# Reading a nanobody's interface with an anti-anti-sigma factor

The starting design is a 122-residue nanobody that sits across helices and an adjoining strand of its target, an anti-anti-sigma factor from Amycolatopsis.

Target: MTTALALVATTGGDGDRTLTATGEIDMSNAAEFGAALDRELASGAAVTVDLTGVTYLDSAGVSALFDRAADHDLRLRAPRLLERVLRISGLTEAVKVTIC

Starting design: EVQLVESGGGVVQPGRSLRLSCAASGFTISGSFMQWVRQAPGKGLEWIGNINASGGTYYNPSLKSLVTISRDDSTNTLYLQMNSLRAEDTAIYYCARFWLFNDFDDEDTWYWGKGTLVTVSS

Predicted structure:
């Protein structure tokens, strides 16, 4: 059974980019997720990663976000169910996180 | 069986440096997301930083200039180097392994050591 992940990039009214992830992020697709992040970050604009549709996030997915956090303007939107993972992993200290 | 055993704590004078160790068994650190957290007396948990499977390190911005996380894959050991220690660094220091989050399972999947106490006192 393959892990389902949908990634959609959009541009907001102020020109900032949003990468919306829906489904599950794990070791089988974390590289695809990271590559999508890299594409959106390449312009130098702020990128919001919208995780509100994500139901499964393992340490490979968290690592992909951390790998891009230090050198870029990266922000997260996240559902309540991911708040604990993001807080304990330290992502809430590394990037701006909005719980929706 | 996964086990994490912290060591290297003790009483140190302000301004000194200290290196904590976390010996891991039951899994390989080099393929894992590993963290250091601490808890000062009467306070909540404070994230110090992590090292991910690829070796990238990330730190709480408030501590970034004072701490370094590293690992030795040959001994399966995680380290926390702390410099310029202050009284407010007195805490129990824990290492932890992040395993998995699953929205169908409400059970916490972090693995924690028992902690090692660091007391910074003149």
């Amino acid at each position: 059974m393959t892990t389902a992940l949908a990634l959609v990039a959009t541009t907001g009214g102020d020109g900032d980019r949003t990468l919306t992830a829906t489904g599950e992020i794990d070791m089988s697709n974390a590289a695809e997720f990271g590559a999508a992040l890299d594409r959106e970050l390449a312009s130098g604009a702020a990128v919001t990663v919208d995780l509100t549709g994500v139901t499964y996030l393992d340490s490979a997915g968290v690592s992909a976000l951390f790998d891009r956090a230090a050198d870029h303007d990266l922000r997260l939107r996240a559902p309540r169910l991911l708040e604990r993972v993001l807080r304990i992993s330290g992502l809430t200290e590394a990037v701006k996180v909005t719980i929706c | 069986e996964v086990q994490l055993v912290e060591s290297g704590g003790g009483v140190v004078q302000p301004g000194r440096s200290l290196r904590l160790s976390c010996a891991a068994s039951g899994f390989t650190i080099s393929g894992s997301f590993m963290q250091w957290v601490r808890q000062a007396p009467g306070k909540g948990l404070e994230w110090i930083g992590n090292i991910n499977a690829s070796g990238g390190t990330y730190y709480n911005p408030s501590l970034k200039s004072l701490v370094t996380i590293s690992r030795d894959d040959s001994t399966n050991t995680l380290y926390l180097q702390m410099n310029s220690l202050r009284a407010e660094d007195t805490a129990i220091y824990y290492c932890a392994r992040f395993w998995l989050f699953n929205d169908f399972d409400d059970e916490d999947t972090w693995y924690w050591g028992k902690g090692t106490l660091v007391t910074v006192s003149s």

The binder's CDR1 and CDR2 loops face the target helix bearing S59, V62, F66 and D67. CDR3 spans the target's strand at Y56 to D58 and its helical residues from L81 to S89, while the binder's framework adds W47 and W112. Numbering is sequential along each chain and follows no antibody scheme.

All structures here are predicted, and every binding outcome is computed from them, not measured. Each trial is compared with the best design so far, called the reference.

## CDR1 and CDR2 against the helix

Problem: What is F33→N predicted to do to binding?

Solution: It weakens predicted binding greatly. In CDR1, F33 lies against the target's S59, V62, F66 and S89, and with asparagine the binder has no reliable placement. A small polar amide is probably a poor cover for this partly greasy patch.

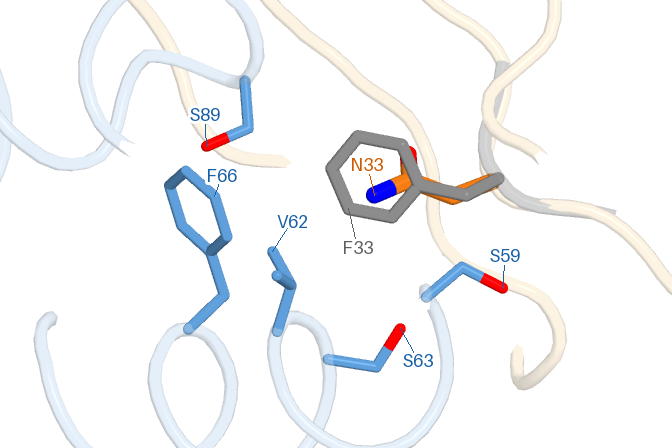
F33→N is laid onto the earlier design's pose, with the old side chain gray, the new one orange, and target S59, V62, S63, F66 and S89 blue. Dashes in these pictures mark polar contacts in a single prediction; the discussion ignores those that don't recur across predictions.

Problem: Plainly, should we expect N52→T to help or harm binding?

Solution: Expect harm. N52 in CDR2 rests on target S63 and hydrogen-bonds to D67, whereas threonine only grazes them, perhaps because its hydroxyl has less reach. Farther away, binder F101 loses target L81 and L82, and binder D103 also leaves L81.

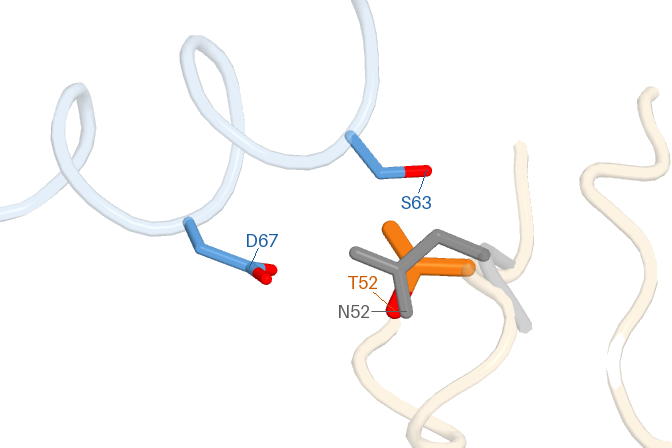
N52→T is shown with target S63 and D67.

Problem: Is the nanobody predicted to bind better with F33→S?

Solution: No, far worse. Without the ring that meets target V62 and F66, the complex cannot be modelled with confidence. Serine presumably leaves that surface uncovered.

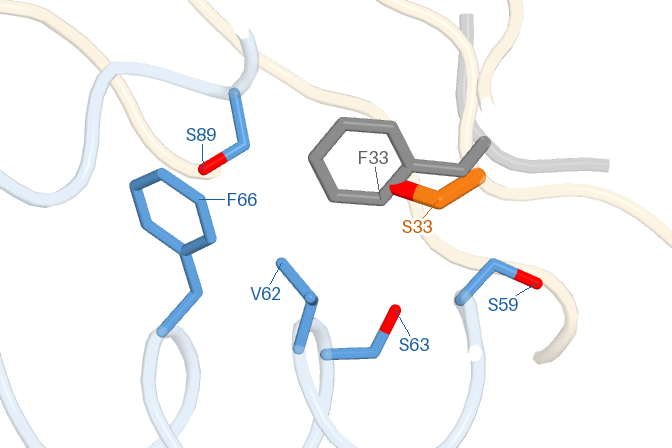
F33→S is shown with target S59, V62, F66 and S89.

Problem: If F33→A were adopted, would it be worth keeping?

Solution: No, predicted binding declines steeply. The ring's contacts again give way to an uncertain pose. Alanine is nonpolar, so lost bulk explains the results at this position better than added polarity does.

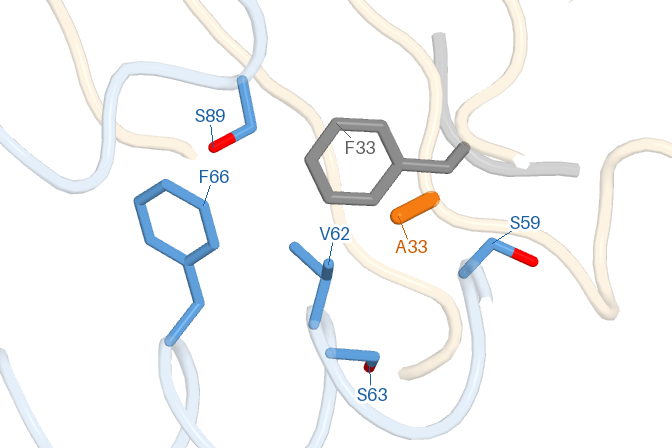
F33→A is shown with target S59, V62, F66 and S89.

## The hydrophobic face and the neighboring strand

Problem: Relative to the reference, would W110→F be expected to raise or lower binding?

Solution: Raise it, most likely. W110 in CDR3 touches target V85, I88 and S89, and phenylalanine keeps V85 and I88. Elsewhere, binder W47 gains a hydrogen bond to the backbone of target S89, and binder D103 pairs backbone to backbone with target T55. The smaller ring may let the binder settle more closely. F110 is carried forward.

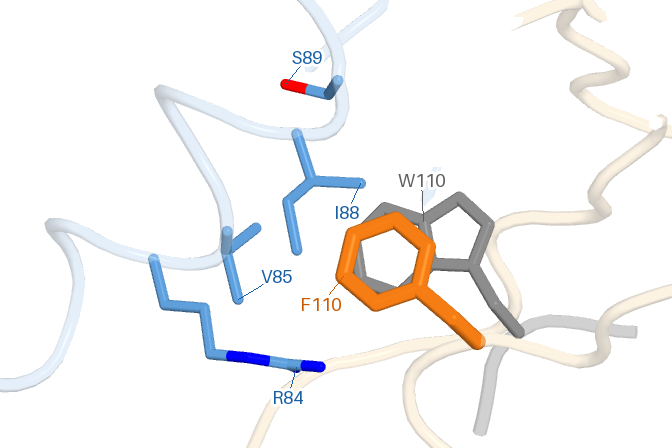
W110→F is shown with target R84, V85, I88 and S89.

Problem: Imagine a binder differing from this new reference only by F33→A. How would its affinity compare?

Solution: Its predicted affinity is much lower. F33 still covers target S59, V62, F66 and S89 in the reference, and alanine yields no dependable pose. The gain at position 110 does not compensate.

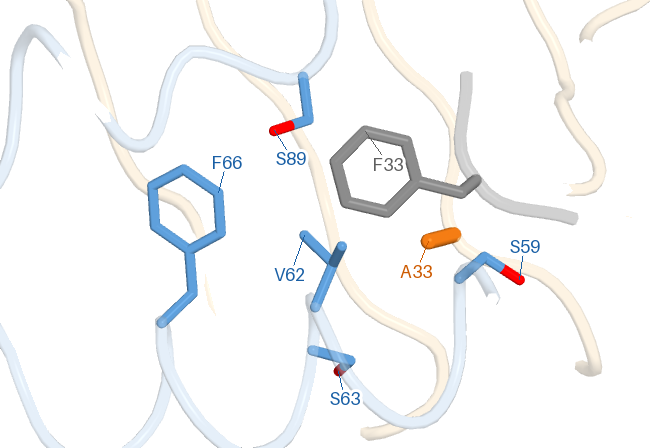
F33→A is shown beside target S59, V62, F66 and S89.

Problem: What does F98→K do to modelled binding?

Solution: It weakens it severely. F98 in CDR3 sits among target D58, S59, V62 and V85, and the lysine variant finds no convincing fit. Although D58 might seem an inviting partner, burying a charge beside the valines probably costs too much.

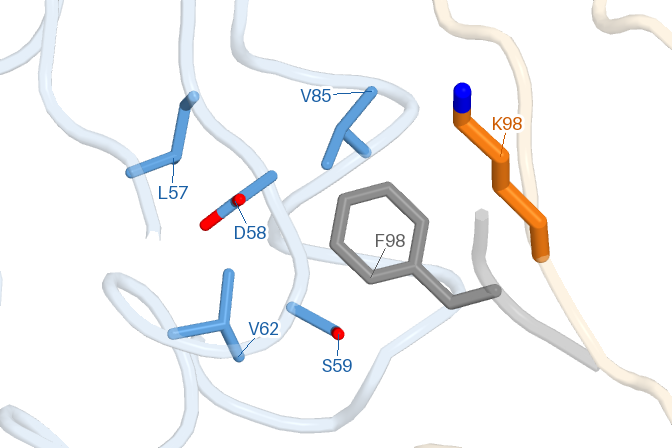
F98→K is laid onto the earlier design's pose beside target D58, S59, V62 and V85.

Problem: Does W99→N help or harm predicted binding?

Solution: It harms it. W99 only brushes target D58 and S59, and asparagine makes no lasting contact. Yet the backbone bonds from binder F101 to target L57 and from binder D103 to target T55 vanish, as does binder F110's contact with target V85. The tryptophan may therefore help shape CDR3.

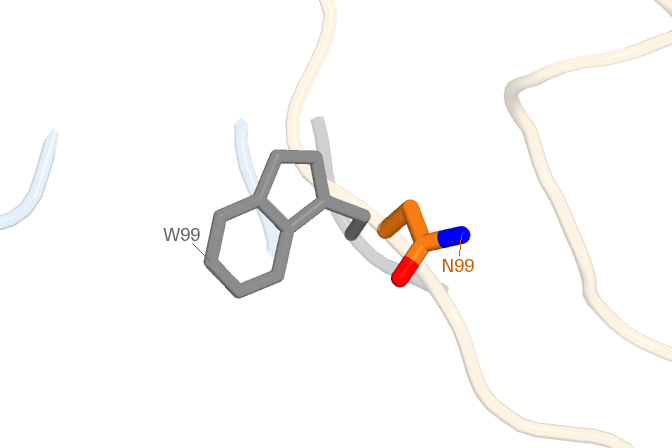
W99→N is shown with no target residue near enough to draw.

Problem: Should the nanobody bind better with F101→M?

Solution: No, the prediction is worse. F101 lies against target T55, L81, L82 and V85 and bonds to the L57 backbone, while methionine merely skims Y56. Binder D106 gains a salt bridge to target R84, but binder D103 loses its bond to target T55 and binder F110 leaves target V85. A flexible chain seems to anchor the loop less well than a ring.

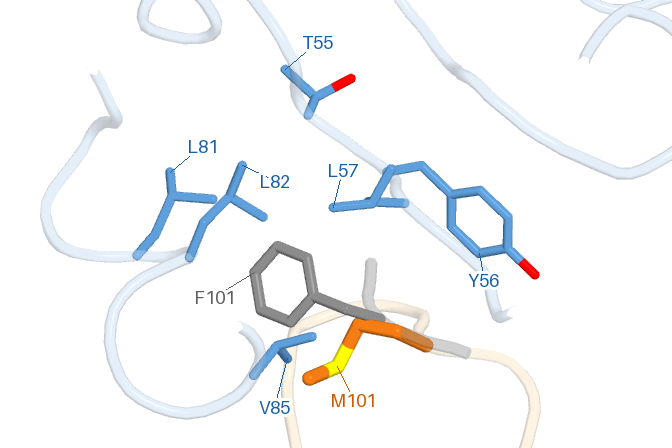
F101→M is shown with target T55, Y56, L57, L81, L82 and V85.

Problem: Would L100→A be worth keeping for binding purposes?

Solution: Yes, predicted binding improves. Alanine touches target Y56 and D58 just as leucine does, and neighboring binder F101 gains packing against target L57. Leucine's particular shape may hinder the loop's fit along the strand. A100 joins F110 in the reference.

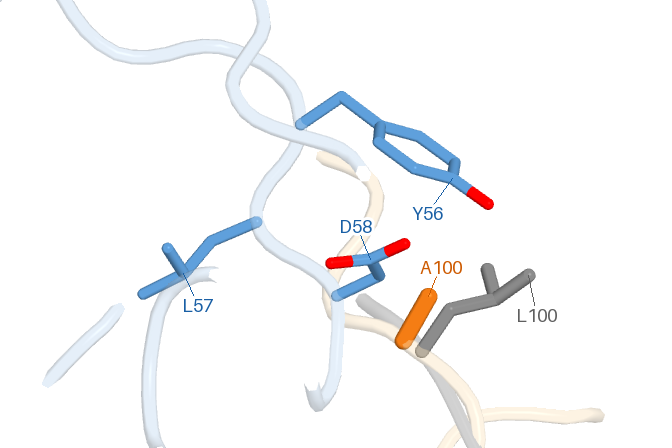
L100→A is shown with target Y56, L57 and D58.

Problem: Suppose F33→S is the only change to this reference. How would affinity compare?

Solution: Computed affinity is far lower. The ring here meets target S59, V62 and F66, and serine leaves the binder's position unresolved. Even with CDR3 adjusted, the helix appears to need a large hydrophobic partner.

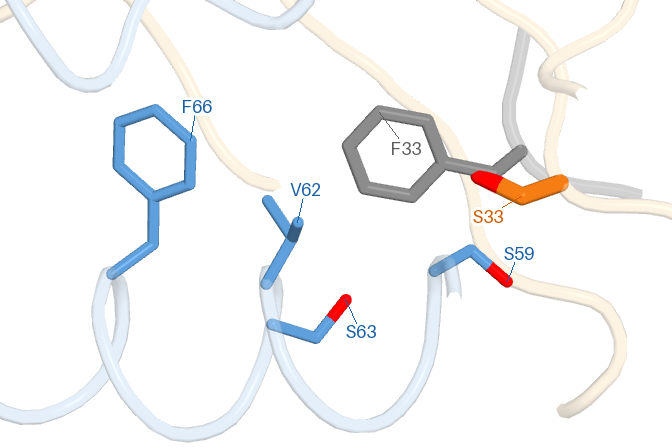
F33→S is shown with target S59, V62, S63 and F66.

## CDR3 and the contacts across the site

Problem: Would A100→R/D103→E be expected to raise or lower binding?

Solution: Raise it, most likely. Arginine keeps alanine's contacts with target Y56 and D58, and glutamate keeps aspartate's packing and backbone bond at target T55. Across the site, binder F33 regains target S89 and binder N52 regains target S63. The local contacts do not explain the gain, and this trial alone credits neither mutation. Both are carried forward.

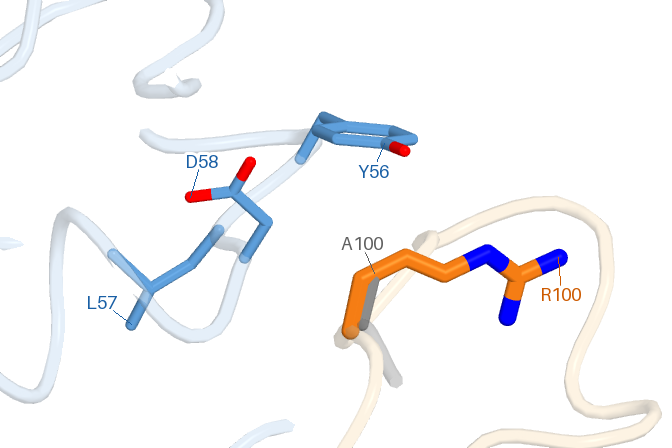
A100→R is shown with target Y56, L57 and D58.

Problem: What does Q35→V/F110→Q do to binding?

Solution: It weakens predicted binding greatly. Q35 in CDR1 hydrogen-bonds to the backbone of target I88, which valine's side chain cannot do and scarcely reaches. Glutamine at 110 keeps target I88 but loses V85. Binder N52, W99 and F101 also lose contacts with target S63, S59 and Y56, respectively. Either mutation could be responsible, since one removes a polar link and the other a nonpolar surface.

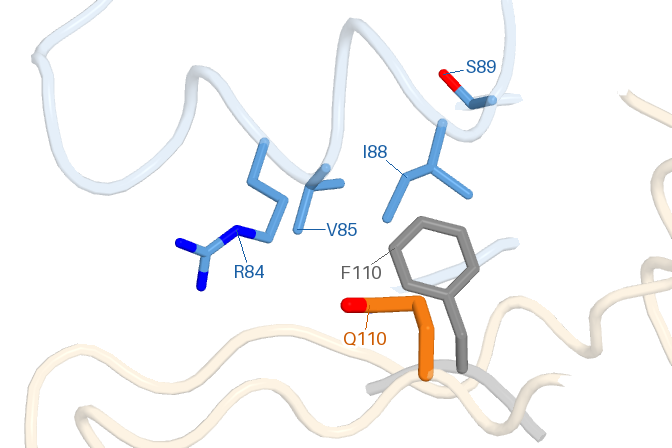
F110→Q is shown with target R84, V85, I88 and S89.

Problem: Put simply, is F101→G/N102→Y expected to help or harm binding?

Solution: Harm it, by a wide margin. Glycine gives up F101's broad packing and its bond to target L57, making only a backbone hydrogen bond to Y56. Tyrosine at 102 keeps target Y56 and adds packing and a hydrogen bond at D26. However, binder W99 and E103 lose their backbone bonds to target S59 and T55, and binder F33 leaves target S89. The missing ring is a plausible cause, though the pair does not isolate it.

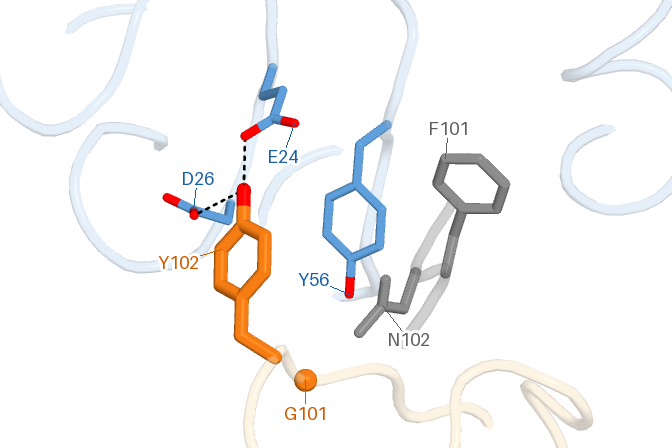
F101→G/N102→Y is shown with the old binder laid onto the new pose, beside target E24, D26 and Y56.

Problem: Is binding predicted to be better with Y58→E?

Solution: No, much worse. The binder's Y58, in CDR2, rests on target F66 and hydrogen-bonds to D67. With glutamate, no trustworthy arrangement emerges. It removes a ring and brings a negative charge toward an aspartate, so lost packing and repulsion may both contribute.

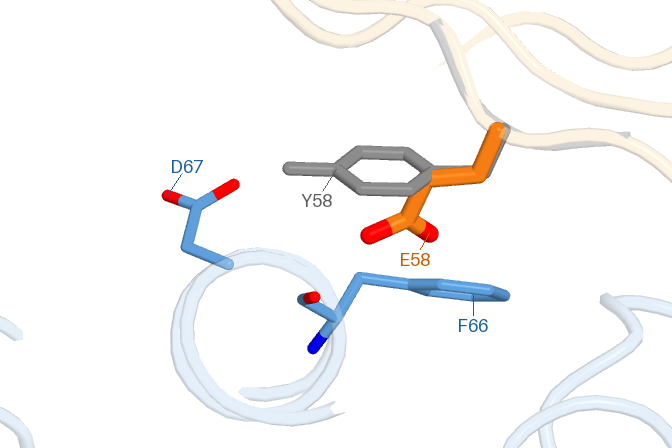
Y58→E is laid onto the earlier design's pose beside target F66 and D67.

Problem: If F33→L/F101→T were adopted, would the pair be worth keeping?

Solution: No, modelled binding declines sharply. Leucine holds target S59 and V62 but misses F66 and S89. Threonine keeps the backbone bond to target L57, adds another hydrogen bond there and still touches L82 and V85, but loses T55, Y56 and L81. Binder N52 also leaves target S63, and binder W99 loses its bond to target S59. The extra bond apparently cannot repay the lost coverage, though each mutation's share is unknown.

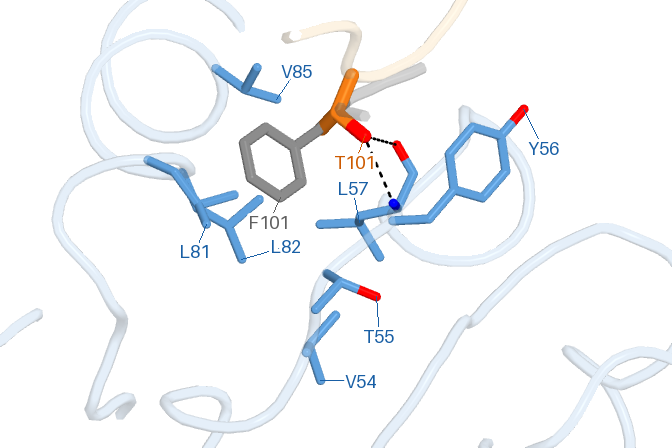
F101→T is shown with target T55, Y56, L57, L81, L82 and V85.

Problem: Relative to the reference, would R100→A be expected to raise or lower binding?

Solution: Neither, as predicted binding stays about the same. Both side chains meet target Y56 and D58. Binder F104 picks up target T55, while binder F33 loses target S89. Since arginine is dispensable here, the earlier paired gain probably owes more to D103→E. The reference keeps R100.

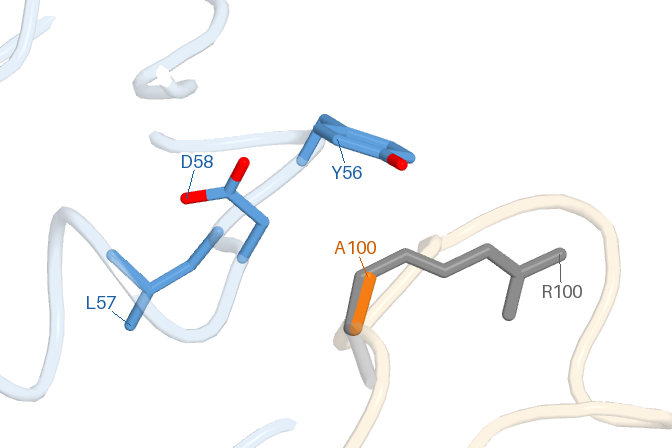
R100→A is shown with target Y56, L57 and D58.

Problem: Imagine the reference changed only by Y58→F/R100→W. How would its affinity compare?

Solution: Expected affinity is far lower. Phenylalanine touches target F66 and D67 but lacks the hydroxyl that bonds to D67. Tryptophan keeps target Y56 and D58, yet neighboring binder F101 loses its packing against target T55, Y56 and L57. The missing hydrogen bond, a loop displaced by the broad ring, or both could explain the drop.

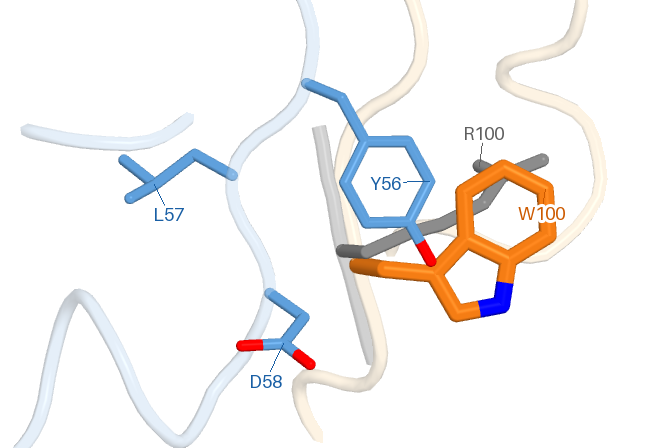
R100→W is shown with target Y56, L57 and D58.

## The whole interface

The best design in the series carries L100→R/D103→E/W110→F. Its predicted binding is far better than that of the starting design, and its interface is modelled with confidence.

Final design: EVQLVESGGGVVQPGRSLRLSCAASGFTISGSFMQWVRQAPGKGLEWIGNINASGGTYYNPSLKSLVTISRDDSTNTLYLQMNSLRAEDTAIYYCARFWRFNEFDDEDTFYWGKGTLVTVSS

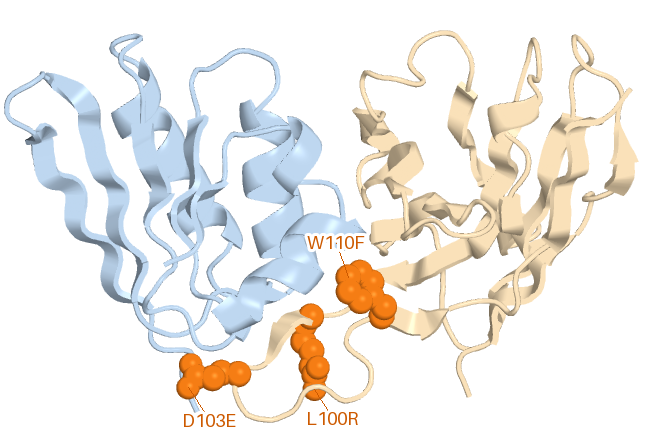
The final complex shows the target in pale blue and the binder in pale orange, with side chains that differ from the start as orange spheres.

What does this target want from a binder? The predictions favor aromatic rings over its hydrophobic helical surface: binder F33 on target V62 and F66, binder F98 between target V62 and V85, and binder F101 against target L81, L82 and V85. At binder position 110, beside target I88, they prefer phenylalanine to tryptophan.

Around those rings, the favored designs keep hydrogen bonds from binder N52 and Y58 to target D67, and from binder Q35 and W47 to the target backbone at I88 and S89. CDR3 adds backbone pairing, with binder W99, F101 and E103 meeting target S59, L57 and T55, respectively. Binder position 100 accepts alanine or arginine, and glutamate appears preferable to aspartate at 103.

The predictions argue against small side chains at binder position 33, lysine at 98, glutamate at 58, and giving up the ring at 99 or 101. In these variants, a new salt bridge or hydrogen bond does not make up for a lost aromatic anchor.